# Replacements in a minibinder against bacterial acetolactate synthase

The target is bacterial acetolactate synthase, possibly a single domain of it: MNPHTLAQPAFAQHTLHIHAQPRPEVMERVLRVVRHRGFNLCALNMEQDCQQLRITVTVESVRPIQQLWSQLVKLVDVSRVDALEQQPRIRA

The starting binder is: HLNGLKKRRLVVLRRDKDGELVLYINLEQAPPGVSEQEIRDAAHNVMAIIETVRYQHPDFEPPLVVRATPEQRRLFMKFLAEEMAAAQ

Predicted complex (target, then binder):
């Protein structure tokens, strides 16, 4: 990352950690909500083990992240959505 | 043998050093490996990501960085082409 990025304001970036069942349609449903609520997708990481799917999305918008969060928590197969707007806990 | 600690990170969207969005697909995962169905699911997820970025950037042409065996790559590209055709 070049440290010459002066004044990158305007859109707040938010990272959500989505915990879900490892079903093939979950990513598409999450991304449909992102599109429908007008959030720009900045990054995505899909991590899966045999029992859980974890989707980490970084989005930006002029809209409050709560509009996205509230819809994601209602999705079938989504068990939890954690928002990074609170400071993340970094524990070993 | 419990492999719950082996996390499969098949698809990642992130910016590269030049600030461009890049899709990284890694199908060379630790045993038991990636099944044909998982490759199909990865292609479906890649298409969903592309469509989502294209919603804001209609001209988005995704650089794909694919780490795969030749057979996995052939299957992935086949399934991705099927997804693109179905999206039309």
């Amino acid at each position: 990352m070049n440290p010459h990025t002066l004044a990158q304001p305007a859109f707040a970036q938010h990272t959500l950690h989505i915990h879900a069942q490892p079903r093939p349609e979950v990513m598409e449903r999450v991304l449909r909500v992102v599109r429908h609520r007008g959030f720009n997708l900045c990054a995505l990481n899909m991590e899966q083990d045999c029992q859980q799917l974890r989707i980490t999305v970084t989005v930006e918008s002029v809209r409050p992240i709560q509009q996205l969060w509230s819809q994601l928590v209602k999705l079938v197969d989504v068990s939890r959505v954690d928002a990074l707007e609170q400071q993340p806990r970094i524990r070993a | 043998h419990l492999n719950g600690l082996k996390k499969r990170r098949l698809v990642v969207l992130r910016r590269d050093k030049d600030g461009e969005l890049v899709l990284y697909i890694n199908l060379e995962q630790a045993p038991p490996g990636v099944s044909e169905q998982e490759i199909r699911d990865a292609a479906h997820n890649v298409m969903a990501i592309i469509e989502t970025v294209r919603y804001q950037h209609p001209d988005f042409e995704p650089p794909l960085v694919v780490r795969a065996t030749p057979e996995q790559r052939r299957l992935f590209m086949k399934f991705l082409a099927e997804e693109m055709a179905a999206a039309q």

Every structure and every effect on binding here is a computer prediction, not a measurement.

## Step 1: E51->A

Problem: Binder helix residue E51 has no steady contact with the target. My budget covers only variants predicted to improve binding. Does E51->A qualify?

Solution: It doesn't; predicted binding goes down, and the starting design remains the incumbent. A51 just grazes target R35. Binder V53 gains target L41, but binder A48 and I49 lose target E28 and L31, respectively. These indirect losses may matter, though the contacts offer no clear explanation.

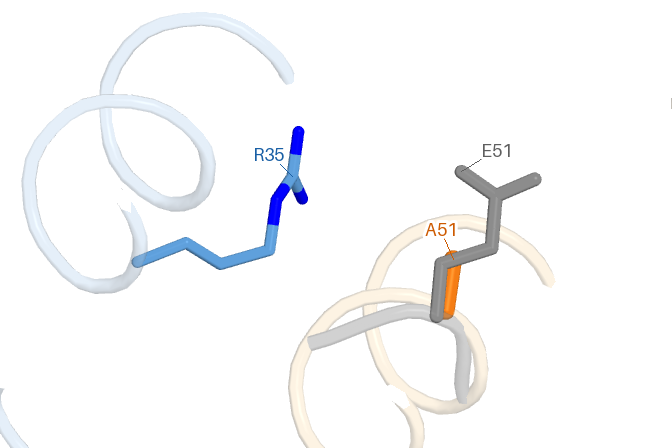
E51->A beside target R35, with the old side chain gray, the new one orange and target residues blue. Dashes in these pictures mark polar contacts in a single prediction; a bond that most other predictions lack is treated as absent in the text.

## Step 2: K7->M

Problem: Binder loop residue K7 lies near target R54, another positive charge. Up, down or flat: how does K7->M affect predicted binding?

Solution: Up, and this variant becomes the incumbent. M7 rests against target E47, Q48, D49 and Q52. Methionine probably helps by removing the repulsion while offering a flexible, neutral chain that fits along these residues.

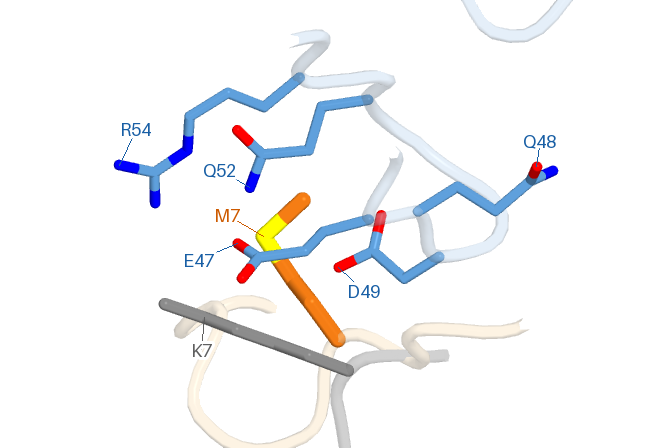
K7->M with target E47, Q48, D49, Q52 and R54.

## Step 3: N45->F and Q56->Y

Problem: In the binder helix, N45 touches target M27 and M46, and Q56 touches and hydrogen-bonds to target N40. Would you kindly say whether N45->F with Q56->Y is predicted to bind more tightly or more loosely than the incumbent?

Solution: Neither; predicted binding is about the same, so the incumbent stays. F45 meets the same two methionines. Y56 leaves N40 for target R35 and G38, hydrogen-bonding to the R35 backbone. The pair seems to trade contacts for others of similar worth.

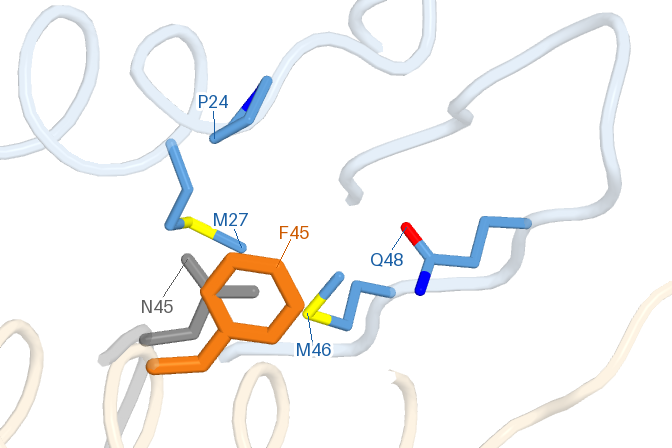
N45->F with target P24, M27, M46 and Q48.

## Step 4: D41->N

Problem: Binder helix residue D41 only brushes target P24. If I can pay only for predicted gains, does D41->N qualify?

Solution: It doesn't; modelled binding is flat. The binder's N41 brushes P24 just as lightly, suggesting that the charge matters little at this fringe of the interface.

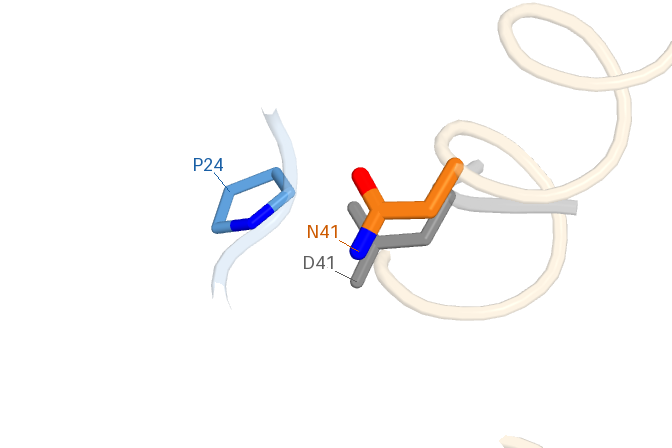
D41->N beside target P24.

## Step 5: R8->Q and E51->Q

Problem: Binder strand residue R8 shares a backbone hydrogen bond with target Q48, and binder E51 now grazes target R35. With R8->Q and E51->Q, is predicted binding up, down or flat?

Solution: Flat, so neither is kept. Q8 holds the same bond, which needs no particular side chain, and Q51 still grazes R35. Since glutamine is tolerated at 51 in this pair, lost charge alone seems unlikely to explain the alanine result.

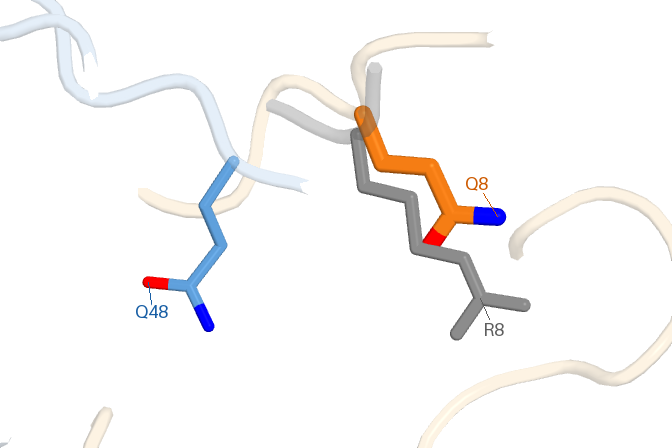
R8->Q beside target Q48.

## Step 6: H1->F and L10->M

Problem: Binder loop residue H1 has no lasting target contact, and binder strand residue L10 skims target M46. Could you tell me whether H1->F with L10->M tightens or loosens predicted binding?

Solution: Neither; it roughly matches the incumbent. F1 finds no steady partner and M10 still only skims M46. Hydrophobic side chains presumably add little when they scarcely reach the target.

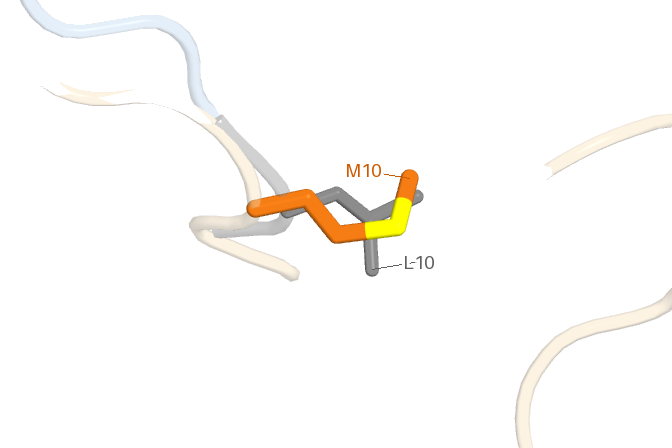
L10->M, with no target residue near enough to draw.

## Step 7: Y55->R

Problem: Binder helix residue Y55 leans against target R35. I fund only predicted improvements. Does Y55->R qualify?

Solution: It doesn't; computed binding is flat. R55 still lies against R35, despite bringing two positive charges together. Contact between the long side chains may offset any repulsion.

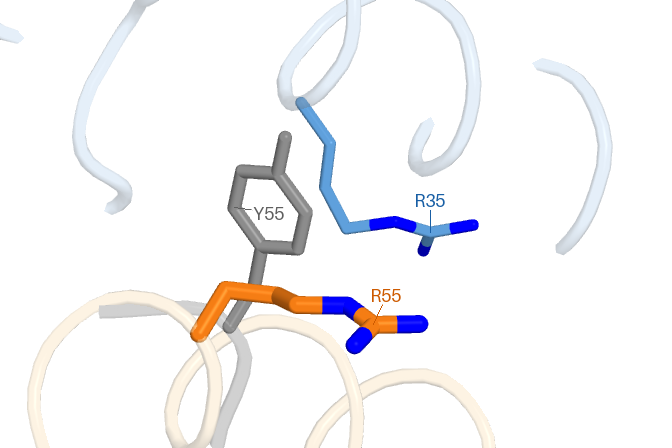
Y55->R beside target R35.

## Step 8: Y55->E

Problem: Y55->E puts a negative charge where the binder's tyrosine meets target R35. Is predicted binding up, down or flat?

Solution: Flat. E55 touches R35 without forming a salt bridge, and binder Q56 moves its hydrogen bond from target N40 to the backbone of target L41. Neither charge appears to be rewarded at position 55.

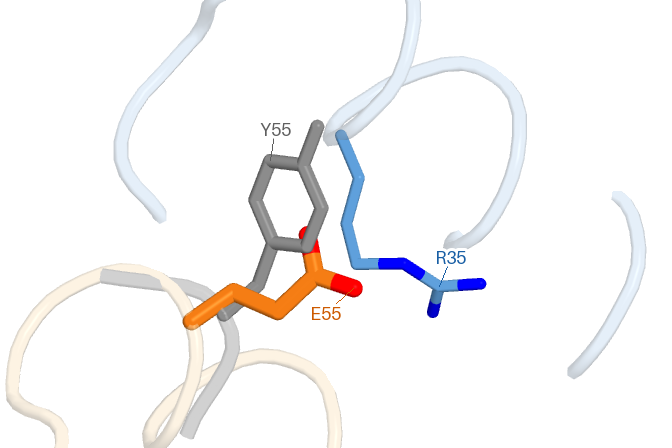
Y55->E beside target R35.

## Step 9: I49->W

Problem: Binder helix residue I49 nestles against target L31 and L44. Would you be so kind as to say whether I49->W is predicted to bind more tightly or more loosely?

Solution: Far more loosely, and it is dropped. W49 reaches target M27 and N45 as well as both leucines, but the binder shifts. Binder V11 loses its backbone bond to target M46, binder L13 its side-chain contact with target L44, and binder N45 its contact with target M27. Tryptophan is probably too bulky here and pries the neighbouring contacts apart.

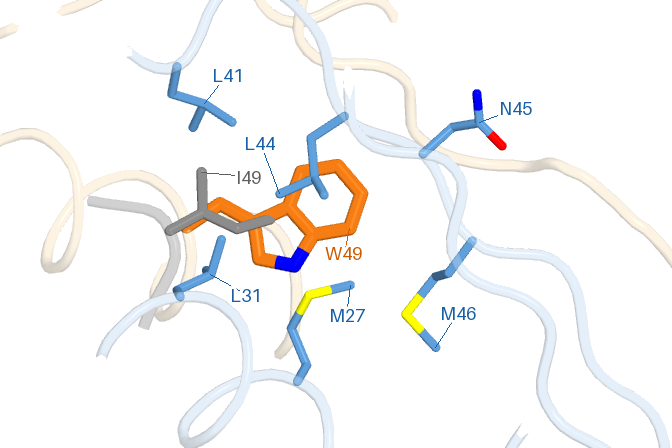
I49->W with target M27, L31, L41, L44, N45 and M46.

## Step 10: Y55->W

Problem: The ring of binder Y55 rests on target R35. With money only for predicted gains, does Y55->W qualify?

Solution: It doesn't; expected binding is flat. W55 also rests on R35, while binder Q56 again swaps its bond to target N40 for the target L41 backbone. The larger ring finds no new partner, which may be why it adds nothing.

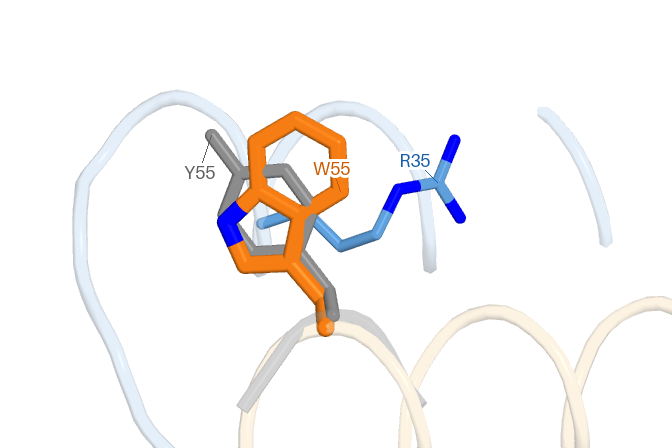
Y55->W beside target R35.

## Step 11: T52->I

Problem: Binder helix residue T52 touches target L31, R35 and L41 and hydrogen-bonds to R35. Up, down or flat: what does T52->I do to predicted binding?

Solution: Flat, so threonine stays. I52 keeps all three neighbours and adds target V34, but has no hydroxyl for the hydrogen bond. The extra hydrophobic contact plausibly balances that loss.

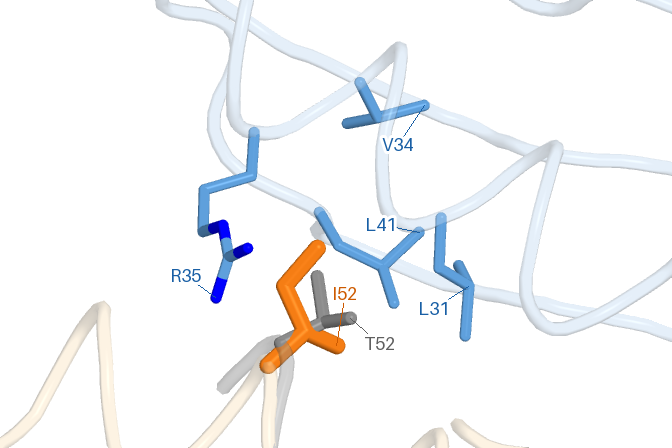
T52->I with target L31, V34, R35 and L41.

## Step 12: L13->K and N45->S

Problem: Binder strand residue L13 touches target L41 and L44 and shares a backbone hydrogen bond with L44. Binder N45 touches target M27 and M46. Please, is L13->K with N45->S predicted to bind more tightly or more loosely?

Solution: Much more loosely; the variant cannot be placed reliably on the target and is discarded. Lysine would put a charge against two leucines, and serine may be too short to reach the methionines. Either replacement, or both, could be responsible.

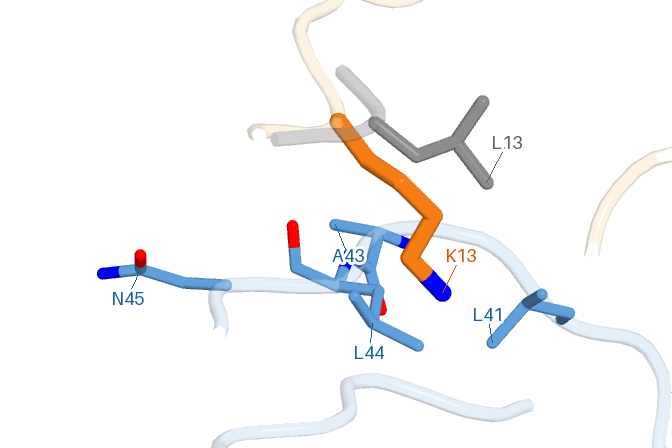
L13->K laid onto the incumbent's pose, with target L41, A43, L44 and N45.

## Step 13: M7->Y and I49->Y

Problem: Binder M7 lies along target E47, Q48, D49 and Q52, and binder I49 meets target L31 and L44. My budget is for predicted improvements only. Does M7->Y with I49->Y qualify?

Solution: It doesn't; predicted binding falls sharply, and no trustworthy binding arrangement emerges. The tryptophan result makes crowding at position 49 a reasonable suspect, but a contribution from Y7 cannot be excluded.

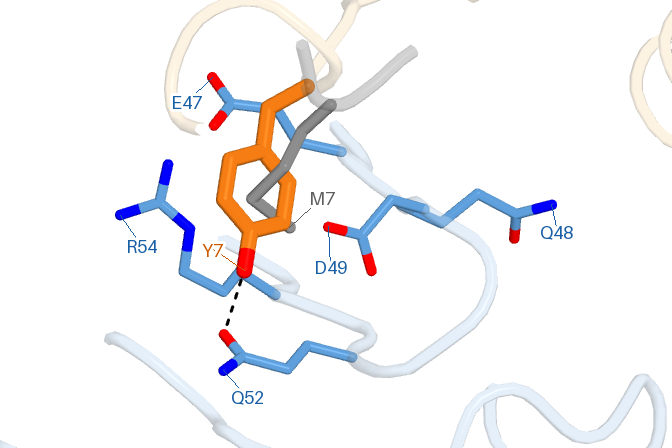
M7->Y with target E47, Q48, D49, Q52 and R54.

## Step 14: V11->I and H44->R

Problem: Binder strand residue V11 shares a backbone hydrogen bond with target M46, and binder helix residue H44 hydrogen-bonds to target E28. With V11->I and H44->R, is predicted binding up, down or flat?

Solution: Up, and both enter the new incumbent. I11 keeps the backbone bond and adds side-chain contact with M46, while R44 lies against E28 and forms a salt bridge. Binder L10 gains a backbone bond to M46, though binder Q56 loses its bond to target N40. Fuller hydrophobic contact and charge pairing are both plausible causes, and this step cannot separate them.

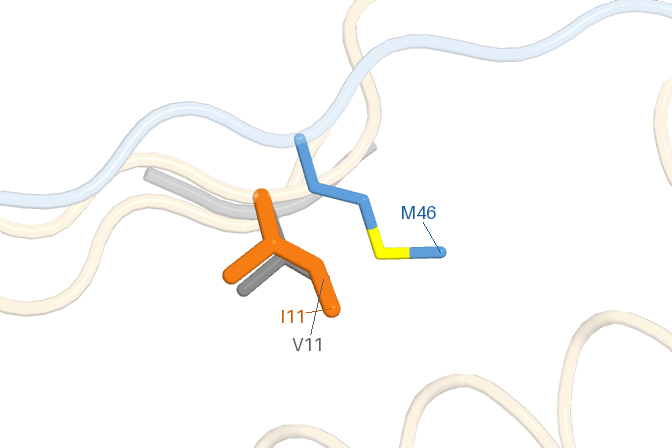
V11->I beside target M46.

## Step 15: L13->I and R15->D

Problem: On the binder strand, L13 touches target L41 and L44, with a backbone bond to the latter, while R15 has no steady target contact. Would you kindly say whether L13->I with R15->D tightens or loosens predicted binding?

Solution: It loosens it, so the incumbent stands. I13 keeps both interactions with L44 but no longer reaches L41, and D15 just brushes target C42. Binder R9 gains a salt bridge with target E47. Isoleucine's different branching may fit the leucine patch less well, although the charge reversal at 15 could also be to blame.

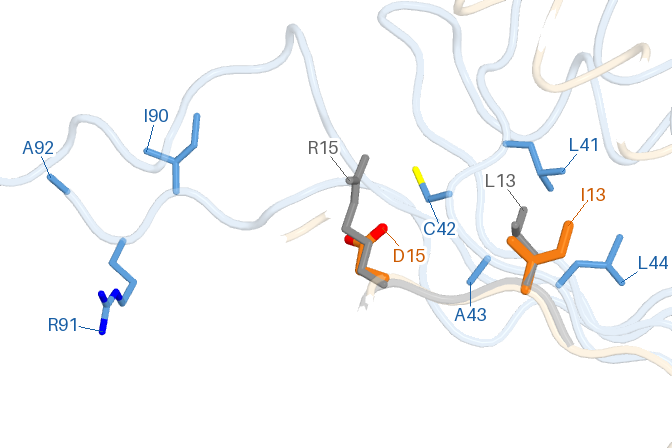
L13->I and R15->D with target L41, C42, A43, L44, I90, R91 and A92.

## Step 16: V12->N and Y55->R

Problem: Binder strand residue V12 grazes target L44 and N45, and binder Y55 rests on target R35. If I spend only on predicted gains, does V12->N with Y55->R qualify?

Solution: It doesn't; modelled binding is flat, and neither is kept. N12 hydrogen-bonds to target N45 and the L44 backbone, while R55 stays against R35. The new bonds may only repay the cost of taking those polar groups out of water.

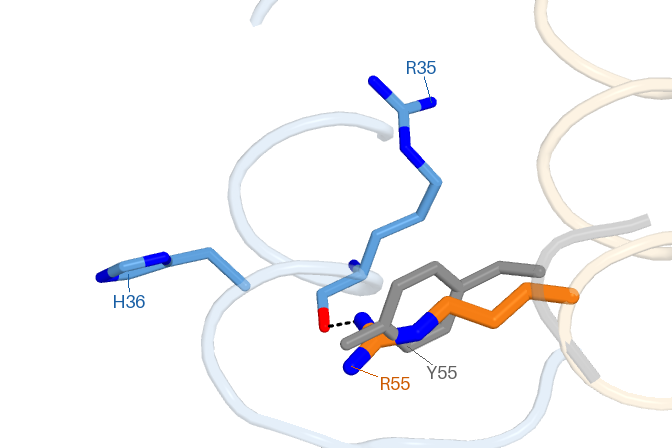
Y55->R with target R35 and H36.

## What this target wants from a binder

The best design carries K7->M, V11->I and H44->R. It has a confidently modelled interface and is predicted to bind better than the start.

Its sequence is: HLNGLKMRRLIVLRRDKDGELVLYINLEQAPPGVSEQEIRDAARNVMAIIETVRYQHPDFEPPLVVRATPEQRRLFMKFLAEEMAAAQ

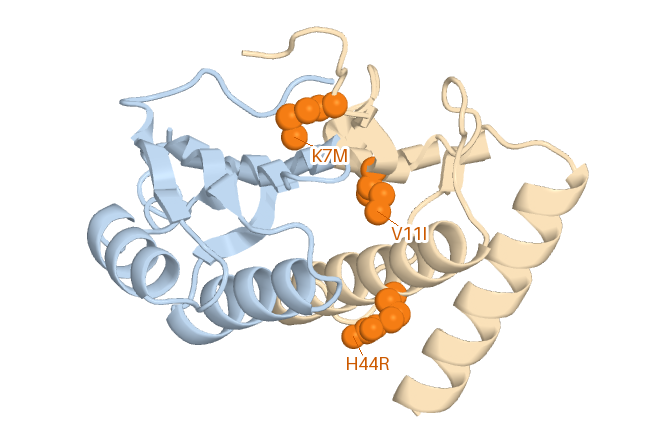
The final complex, with the target pale blue, the binder pale orange and side chains that differ from the start as orange spheres.

The predictions favor a binder strand whose positions 8, 10, 11 and 13 make backbone hydrogen bonds with target Q48, M46 and L44. Leucine at binder 13 and isoleucine at binder 49 cover the hydrophobic patch of target L31, L41 and L44, joined by threonine or isoleucine at binder 52.

Around that core, they favor neutral, flexible methionine over lysine at binder 7, near target R54. They also favor the combination of isoleucine at binder 11, against target M46, and arginine at binder 44, paired with target E28. Binder 55 accepts aromatic or charged side chains without a predicted gain.

The predictions argue against large rings at binder 49, alanine at binder 51 and, less certainly because other replacements came with them, substitutes for binder L13. Extra contacts seem useful only when the strand pairing and the hydrophobic core stay in place.